# Fitting a Minibinder to a Bacterial Four-Helix Bundle

The surface our binder covers is a mostly helical patch on a bacterial four-helix bundle protein. It offers acidic glutamates, a polar serine and glutamines, and a hydrophobic cluster of leucine, isoleucine and valine.

Target sequence: MGTKSFKDLIVWQKAKQLAVLIYKLTESFPKSELYGLTNQMRRAAISISSNIAESYHRFHKKEKQQMLAIAFGSGSELESQIEIAKVLFPGDNFSEAEKLLQEVQKILNNFLTKS

Starting minibinder, 66 residues: MESPIEALQRRARAGEITDLSLLHRLATRFAREDAAPVPDPEERRRAYKAFLRRAAEIFLEARRRR

Every structure here is predicted, and every binding outcome is inferred from those structures, not measured.

The binder presents two helices. From helix 2, L20 rests against target E33, L37 and L88, while S21 and H24 hydrogen-bond to target Q40 and S80, respectively. From helix 3, R45 and K49 form salt bridges with target E79, and R53 with target E83. Binder L52, A56 and L60 lie along the stretch from target S80 to L88. Each step changes the binder, starting from the best design so far and comparing against it.

## 1. L20P

Problem: What is your verdict on L20P: a help, a hindrance, or neither for binding?

Solution: A predicted help, and it becomes the best design so far. Proline touches the same target residues as leucine, E33, L37 and L88, while binder F59 gains contact with target L88. Proline restricts the backbone, so it may settle helix 2 into a better position.

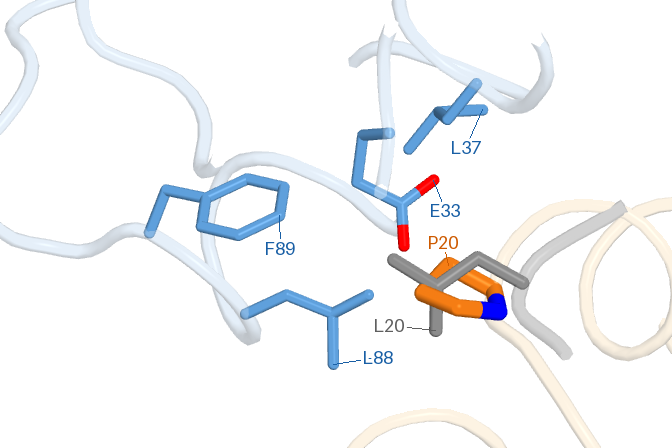
L20P beside target E33, L37, L88 and F89, with the old side chain gray, the new one orange and target residues blue. Here and below, any dashes link polar atoms that lie close in one sampled model; the discussion ignores those that don't recur across predictions.

## 2. Y48F

Problem: Can you predict the consequence of Y48F for target engagement?

Solution: Essentially no change is expected, so we keep Y48. This helix 3 tyrosine only grazes target S80, whereas phenylalanine sits against it. Neither the hydroxyl nor the closer contact seems to matter much.

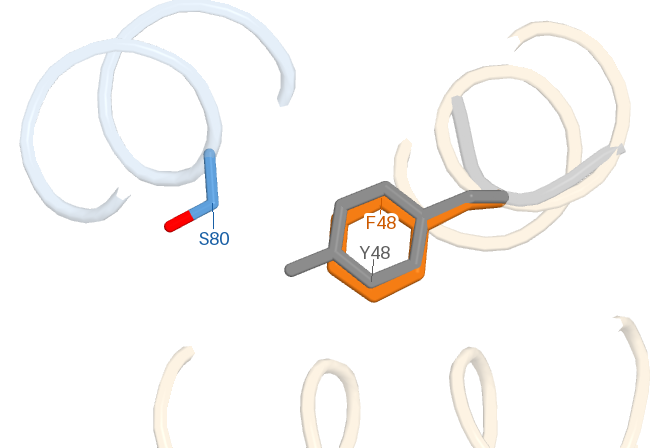
Y48F beside target S80.

## 3. H24Q, A27W and K49N

Problem: Do H24Q, A27W and K49N together improve binding?

Solution: No, predicted binding is far worse, and the binder has no reliable placement. Binder H24 had touched target S80, Q81 and I84, and K49 had paired with target E79. Glutamine lacks the ring, asparagine lacks the charge, and tryptophan may crowd target I84, which A27 just brushed. Any of these could be responsible.

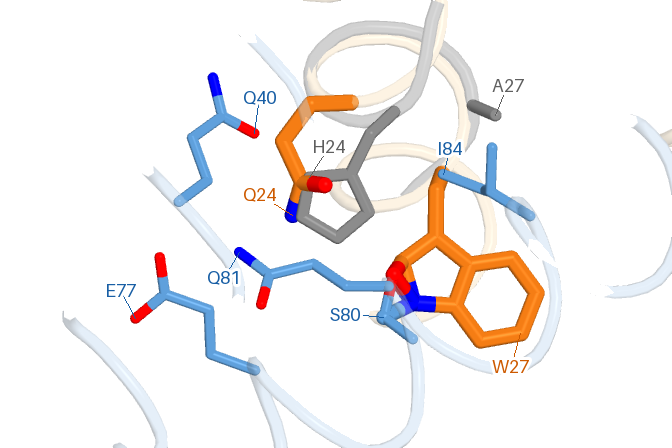
H24Q and A27W with target Q40, E77, S80, Q81 and I84.

## 4. A27Y, L52R and L60I

Problem: Might you tell me whether A27Y, L52R and L60I make this a weaker binder?

Solution: Yes, far weaker in the prediction, with no dependable arrangement to inspect. Arginine brings a charge where binder L52 lay against target S80 and E83. Tyrosine adds bulk near target I84, and isoleucine reshapes the side chain meeting target V87 and L88. Poor fit is plausible, but we cannot single out one change.

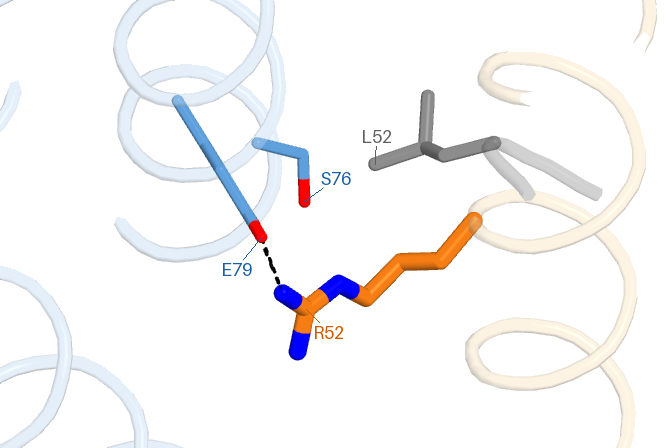
L52R with target S76 and E79, the old binder overlaid on the new pose.

## 5. P20A, T28S and L52K

Problem: Are P20A, T28S and L52K a help, a hindrance, or neither?

Solution: A large predicted hindrance, leaving the binding position uncertain. We give up the proline beside target E33, L37 and L88 and trim a threonine that hardly reaches target S80. As in step 4, a positive residue replaces binder L52, hinting that this spot prefers a nonpolar side chain despite nearby target E83. Neither step isolates that effect.

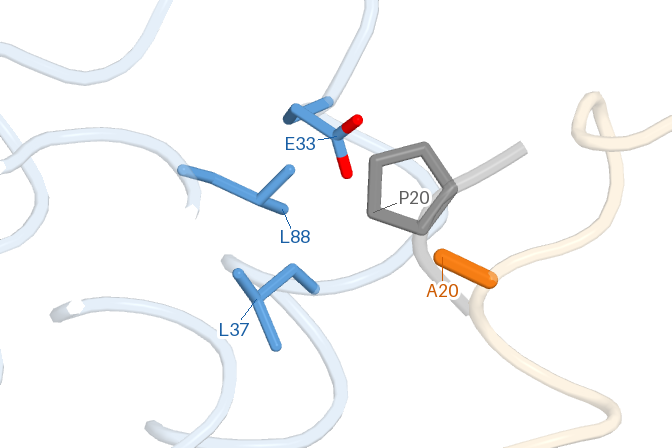
P20A with target E33, L37 and L88.

## 6. R25A, T28S and F59L

Problem: What do you expect R25A, T28S and F59L to do to engagement?

Solution: Computed engagement is much weaker, and no trustworthy complex emerges. Binder R25 and T28 only skim target Q40 and S80, respectively, while F59 leans on target L88. Losing that aromatic ring is a reasonable suspect, though the other changes may contribute.

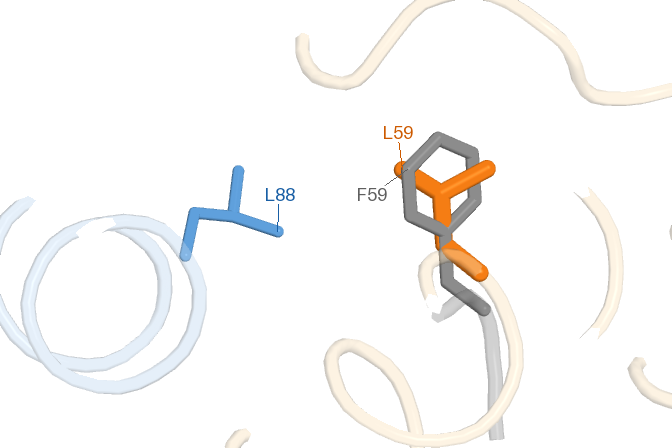
F59L beside target L88.

## 7. A56V

Problem: Does A56V improve binding to the target?

Solution: No, it makes modelled binding far worse. This helix 3 alanine nestles against target I84, V87 and L88, and with valine the binder cannot be placed confidently. A hydrophobic patch may seem to invite a larger side chain, but where helices meet closely, two extra methyl groups can hold them apart. That is the likely trouble here.

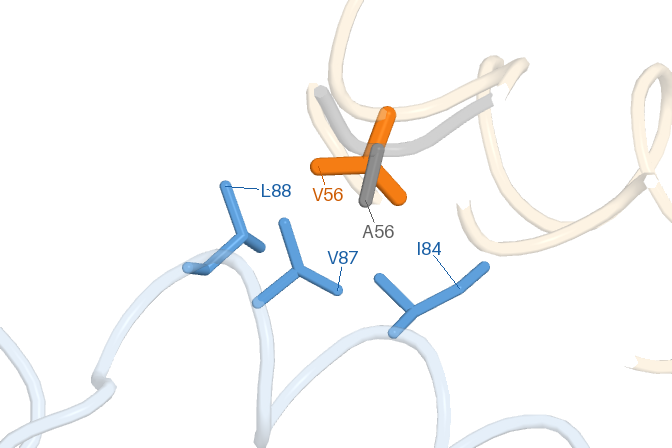
A56V with target I84, V87 and L88.

## 8. L60F

Problem: Would you say L60F makes this a weaker binder?

Solution: Yes, it is predicted to be much weaker. Binder L60, one turn beyond A56, covers target V87 and L88, and with phenylalanine the pose becomes uncertain. Both side chains are hydrophobic, so shape probably matters: a rigid, flat ring may not fit where leucine does.

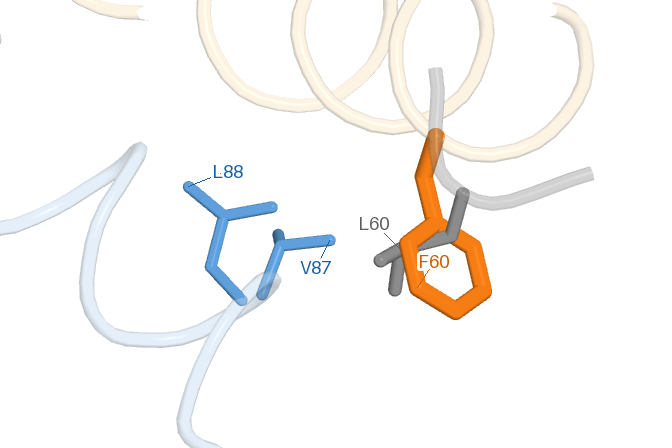
L60F with target V87 and L88.

## 9. R25T

Problem: How do you judge R25T: help, hindrance, or neither?

Solution: Neither, really, by the prediction, so R25 stays. On helix 2, arginine makes only glancing contact with target Q40, and threonine makes no lasting contact at all. That touch appears dispensable.

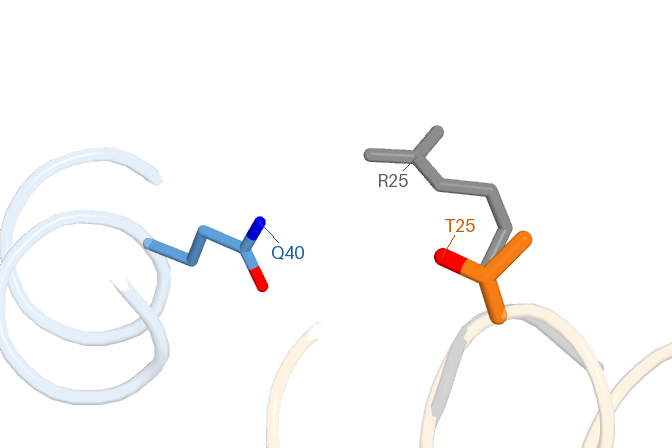
R25T near target Q40.

## 10. R45M, K49N and A56V

Problem: What follows for engagement from R45M, K49N and A56V?

Solution: Much weaker engagement is predicted, without a credible bound position. Both binder partners of target E79 become neutral, and valine again replaces the alanine facing target I84, V87 and L88. Since A56V is so damaging alone, this step cannot tell us what the salt bridges are worth.

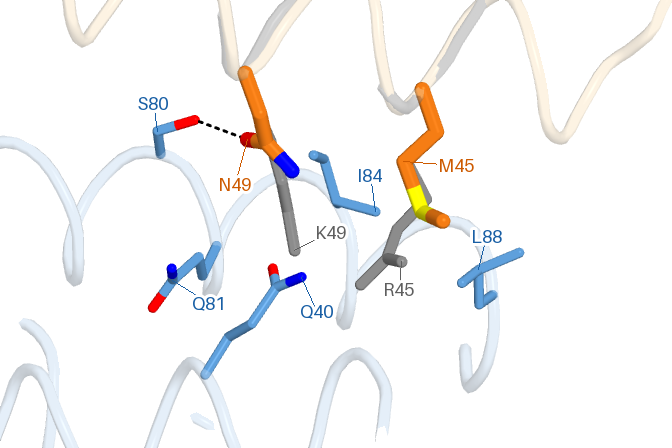
K49N and R45M with target Q40, S80, Q81, I84 and L88, the old binder overlaid on the new pose.

## 11. R45E, R53F and F59Y

Problem: Is binding improved by R45E, R53F and F59Y?

Solution: No, computed binding is far worse, and the new contacts are uncertain. R45E puts a negative charge where arginine paired with target E79, inviting repulsion. R53F removes the partner of target E83, though also a like charge near target K86. F59Y adds a hydroxyl to the ring that met target L88. Lost charge pairing is a plausible cause, but it is not isolated.

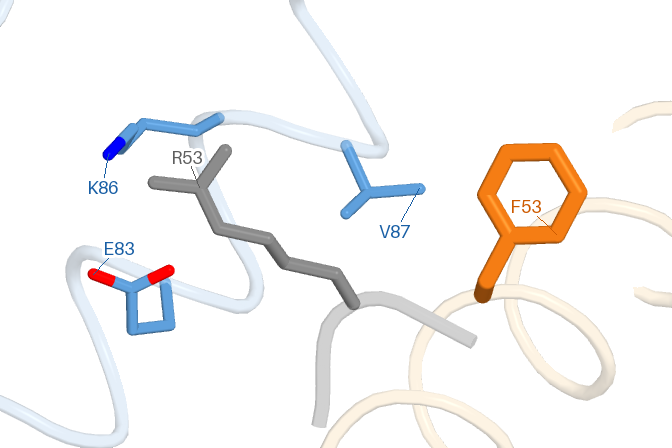
R53F with target E83, K86 and V87.

## 12. H24L, K49Y and E57L

Problem: Could you tell me whether H24L, K49Y and E57L weaken the binder?

Solution: Yes, predicted binding falls sharply. Binder L24 still touches target Q81 but loses histidine's hydrogen bond to target S80 and its packing against S80 and I84. Binder Y49 stays against target E79 and E83, trading the salt bridge to E79 for a hydrogen bond. Binder L57 now rests on target V87, and binder Y48 hydrogen-bonds to target S80. Apparently these gains do not repay the losses.

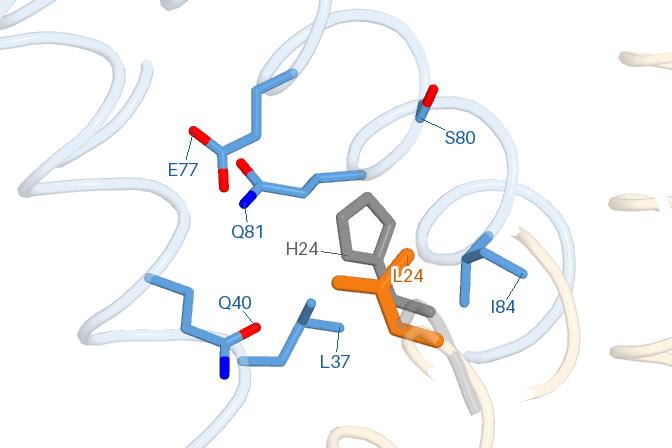
H24L with target L37, Q40, E77, S80, Q81 and I84.

## 13. R13E, L26V and T28V

Problem: Your verdict on R13E, L26V and T28V: a help, a hindrance, or neither?

Solution: A predicted help, so all three join L20P in the best design so far. Binder positions 13, on helix 1, and 26, on helix 2, make no consistent target contact before or after, and position 28 still only brushes target S80. The contacts do not explain the gain, and no single change can take the credit.

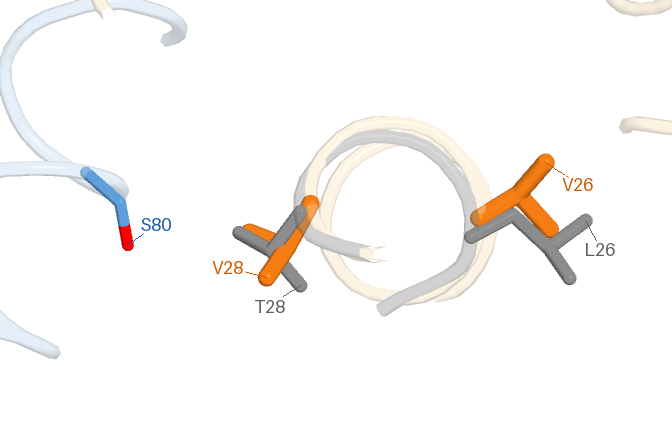
T28V and L26V with target S80.

## 14. F59W

Problem: Can you forecast the effect of F59W on engagement?

Solution: Much weaker engagement is expected. Phenylalanine on helix 3 sits against target L88, whereas tryptophan leaves the binder without a convincing placement. Its double ring may be too large for that space.

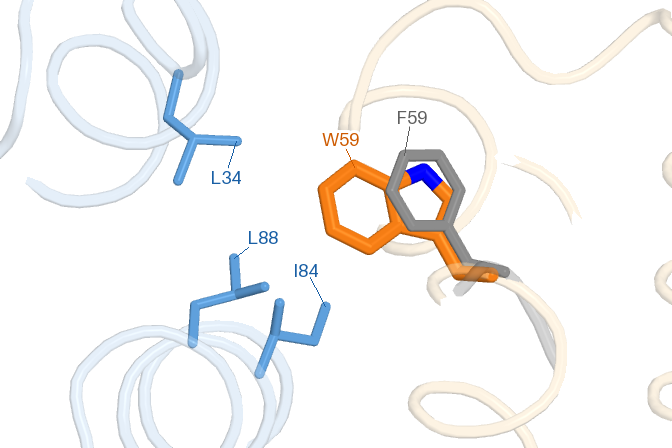
F59W with target L34, I84 and L88, the old binder overlaid on the new pose.

## 15. L23M, H24F and A56V

Problem: Do L23M, H24F and A56V improve binding?

Solution: No, modelled binding is far worse and the pose unreliable. Methionine replaces a leucine lying against target I84 and L88, and phenylalanine cannot supply histidine's hydrogen bond to target S80. Yet A56V alone could account for the result, so we learn little about the other two.

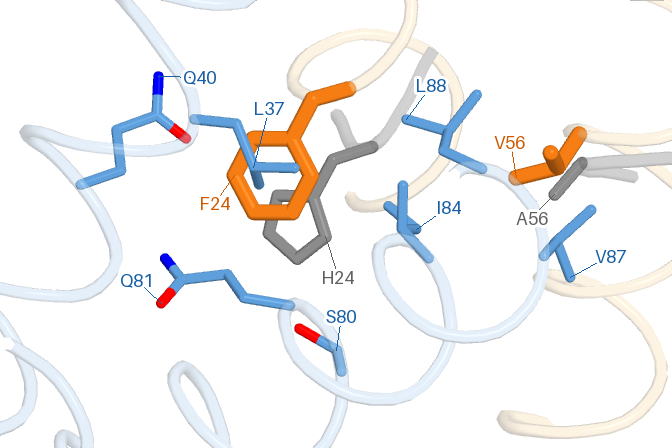
H24F and A56V with target L37, Q40, S80, Q81, I84, V87 and L88.

## 16. A56L

Problem: I wonder, does A56L make this a weaker binder?

Solution: Yes, a far weaker one, as computed. Alanine sits against target I84 and V87, and leucine yields no well-defined complex. Two larger side chains of different shape now fare alike, which suggests that size is the limit.

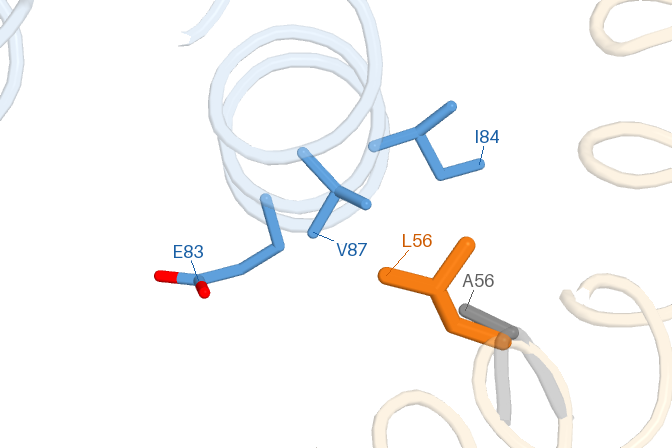
A56L with target E83, I84 and V87, the old binder overlaid on the new pose.

## 17. R45Q

Problem: Would you call R45Q a help, a hindrance, or neither?

Solution: A large hindrance to predicted binding. Arginine on helix 3 forms a salt bridge with target E79. With glutamine, which is polar but shorter and neutral, the binder's placement is in doubt. Because this change comes alone, it is our clearest evidence that this charge pair matters.

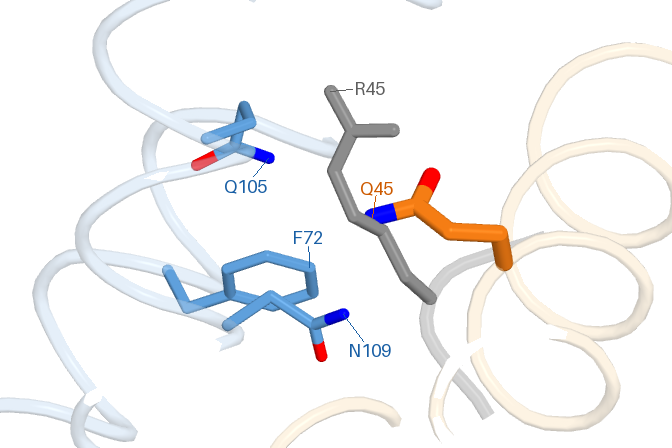
R45Q with target F72, Q105 and N109, the old binder overlaid on the new pose.

## 18. H24Q, L52M and R53Y

Problem: What do you predict for engagement after H24Q, L52M and R53Y?

Solution: It is expected to be much weaker, with no secure pose. The binder loses the histidine ring at target S80, Q81 and I84, the branched leucine against target S80, E83 and I84, and the arginine paired with target E83. Each loss could matter, and we cannot separate them.

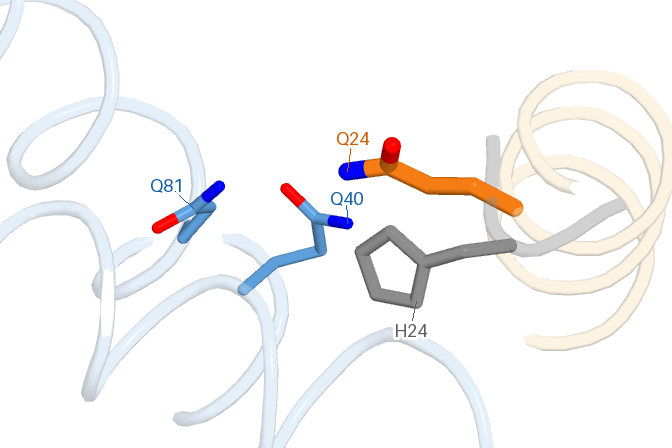
H24Q with target Q40 and Q81, the old binder overlaid on the new pose.

## What does this target want?

The best design overall comes from step 13 and carries R13E, L20P, L26V and T28V. Its predicted binding is far better than that of the start, and its interface is modelled with confidence.

Final sequence: MESPIEALQRRAEAGEITDPSLLHRVAVRFAREDAAPVPDPEERRRAYKAFLRRAAEIFLEARRRR

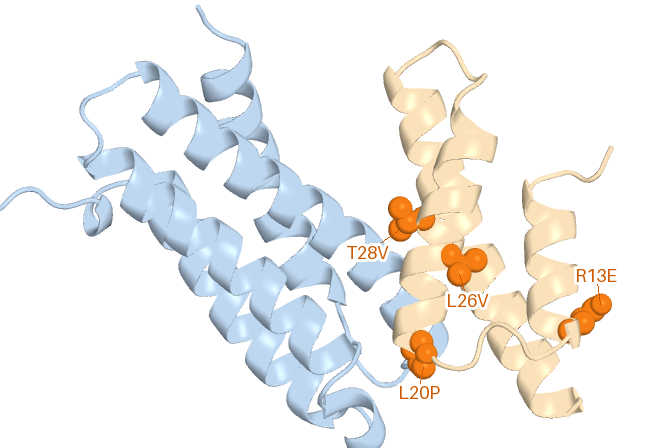
The final complex, with the target pale blue, the binder pale orange and side chains that differ from the start as orange spheres.

Opposite target E79 and E83, the predictions favor long, positive side chains: binder R45, K49 and R53. The evidence is direct for R45, while the others change only in combinations. Around target S80, they favor keeping binder H24, which both hydrogen-bonds and packs, and the nonpolar L52, again on evidence from combined changes. Binder S21 keeps its hydrogen bond to target Q40 but is never tested.

Against target I84, V87 and L88, the predictions favor hydrophobic residues of closely matched size: a small alanine at binder position 56, phenylalanine at 59 and leucine at 60, with L23 alongside. Proline is preferred to leucine at binder position 20. The trio of binder E13, V26 and V28 helps despite scarcely meeting the target, and Y48F and R25T are tolerated.

Above all, the predictions advise against enlarging binder positions 56, 59 or 60, and against removing the positive charge at position 45.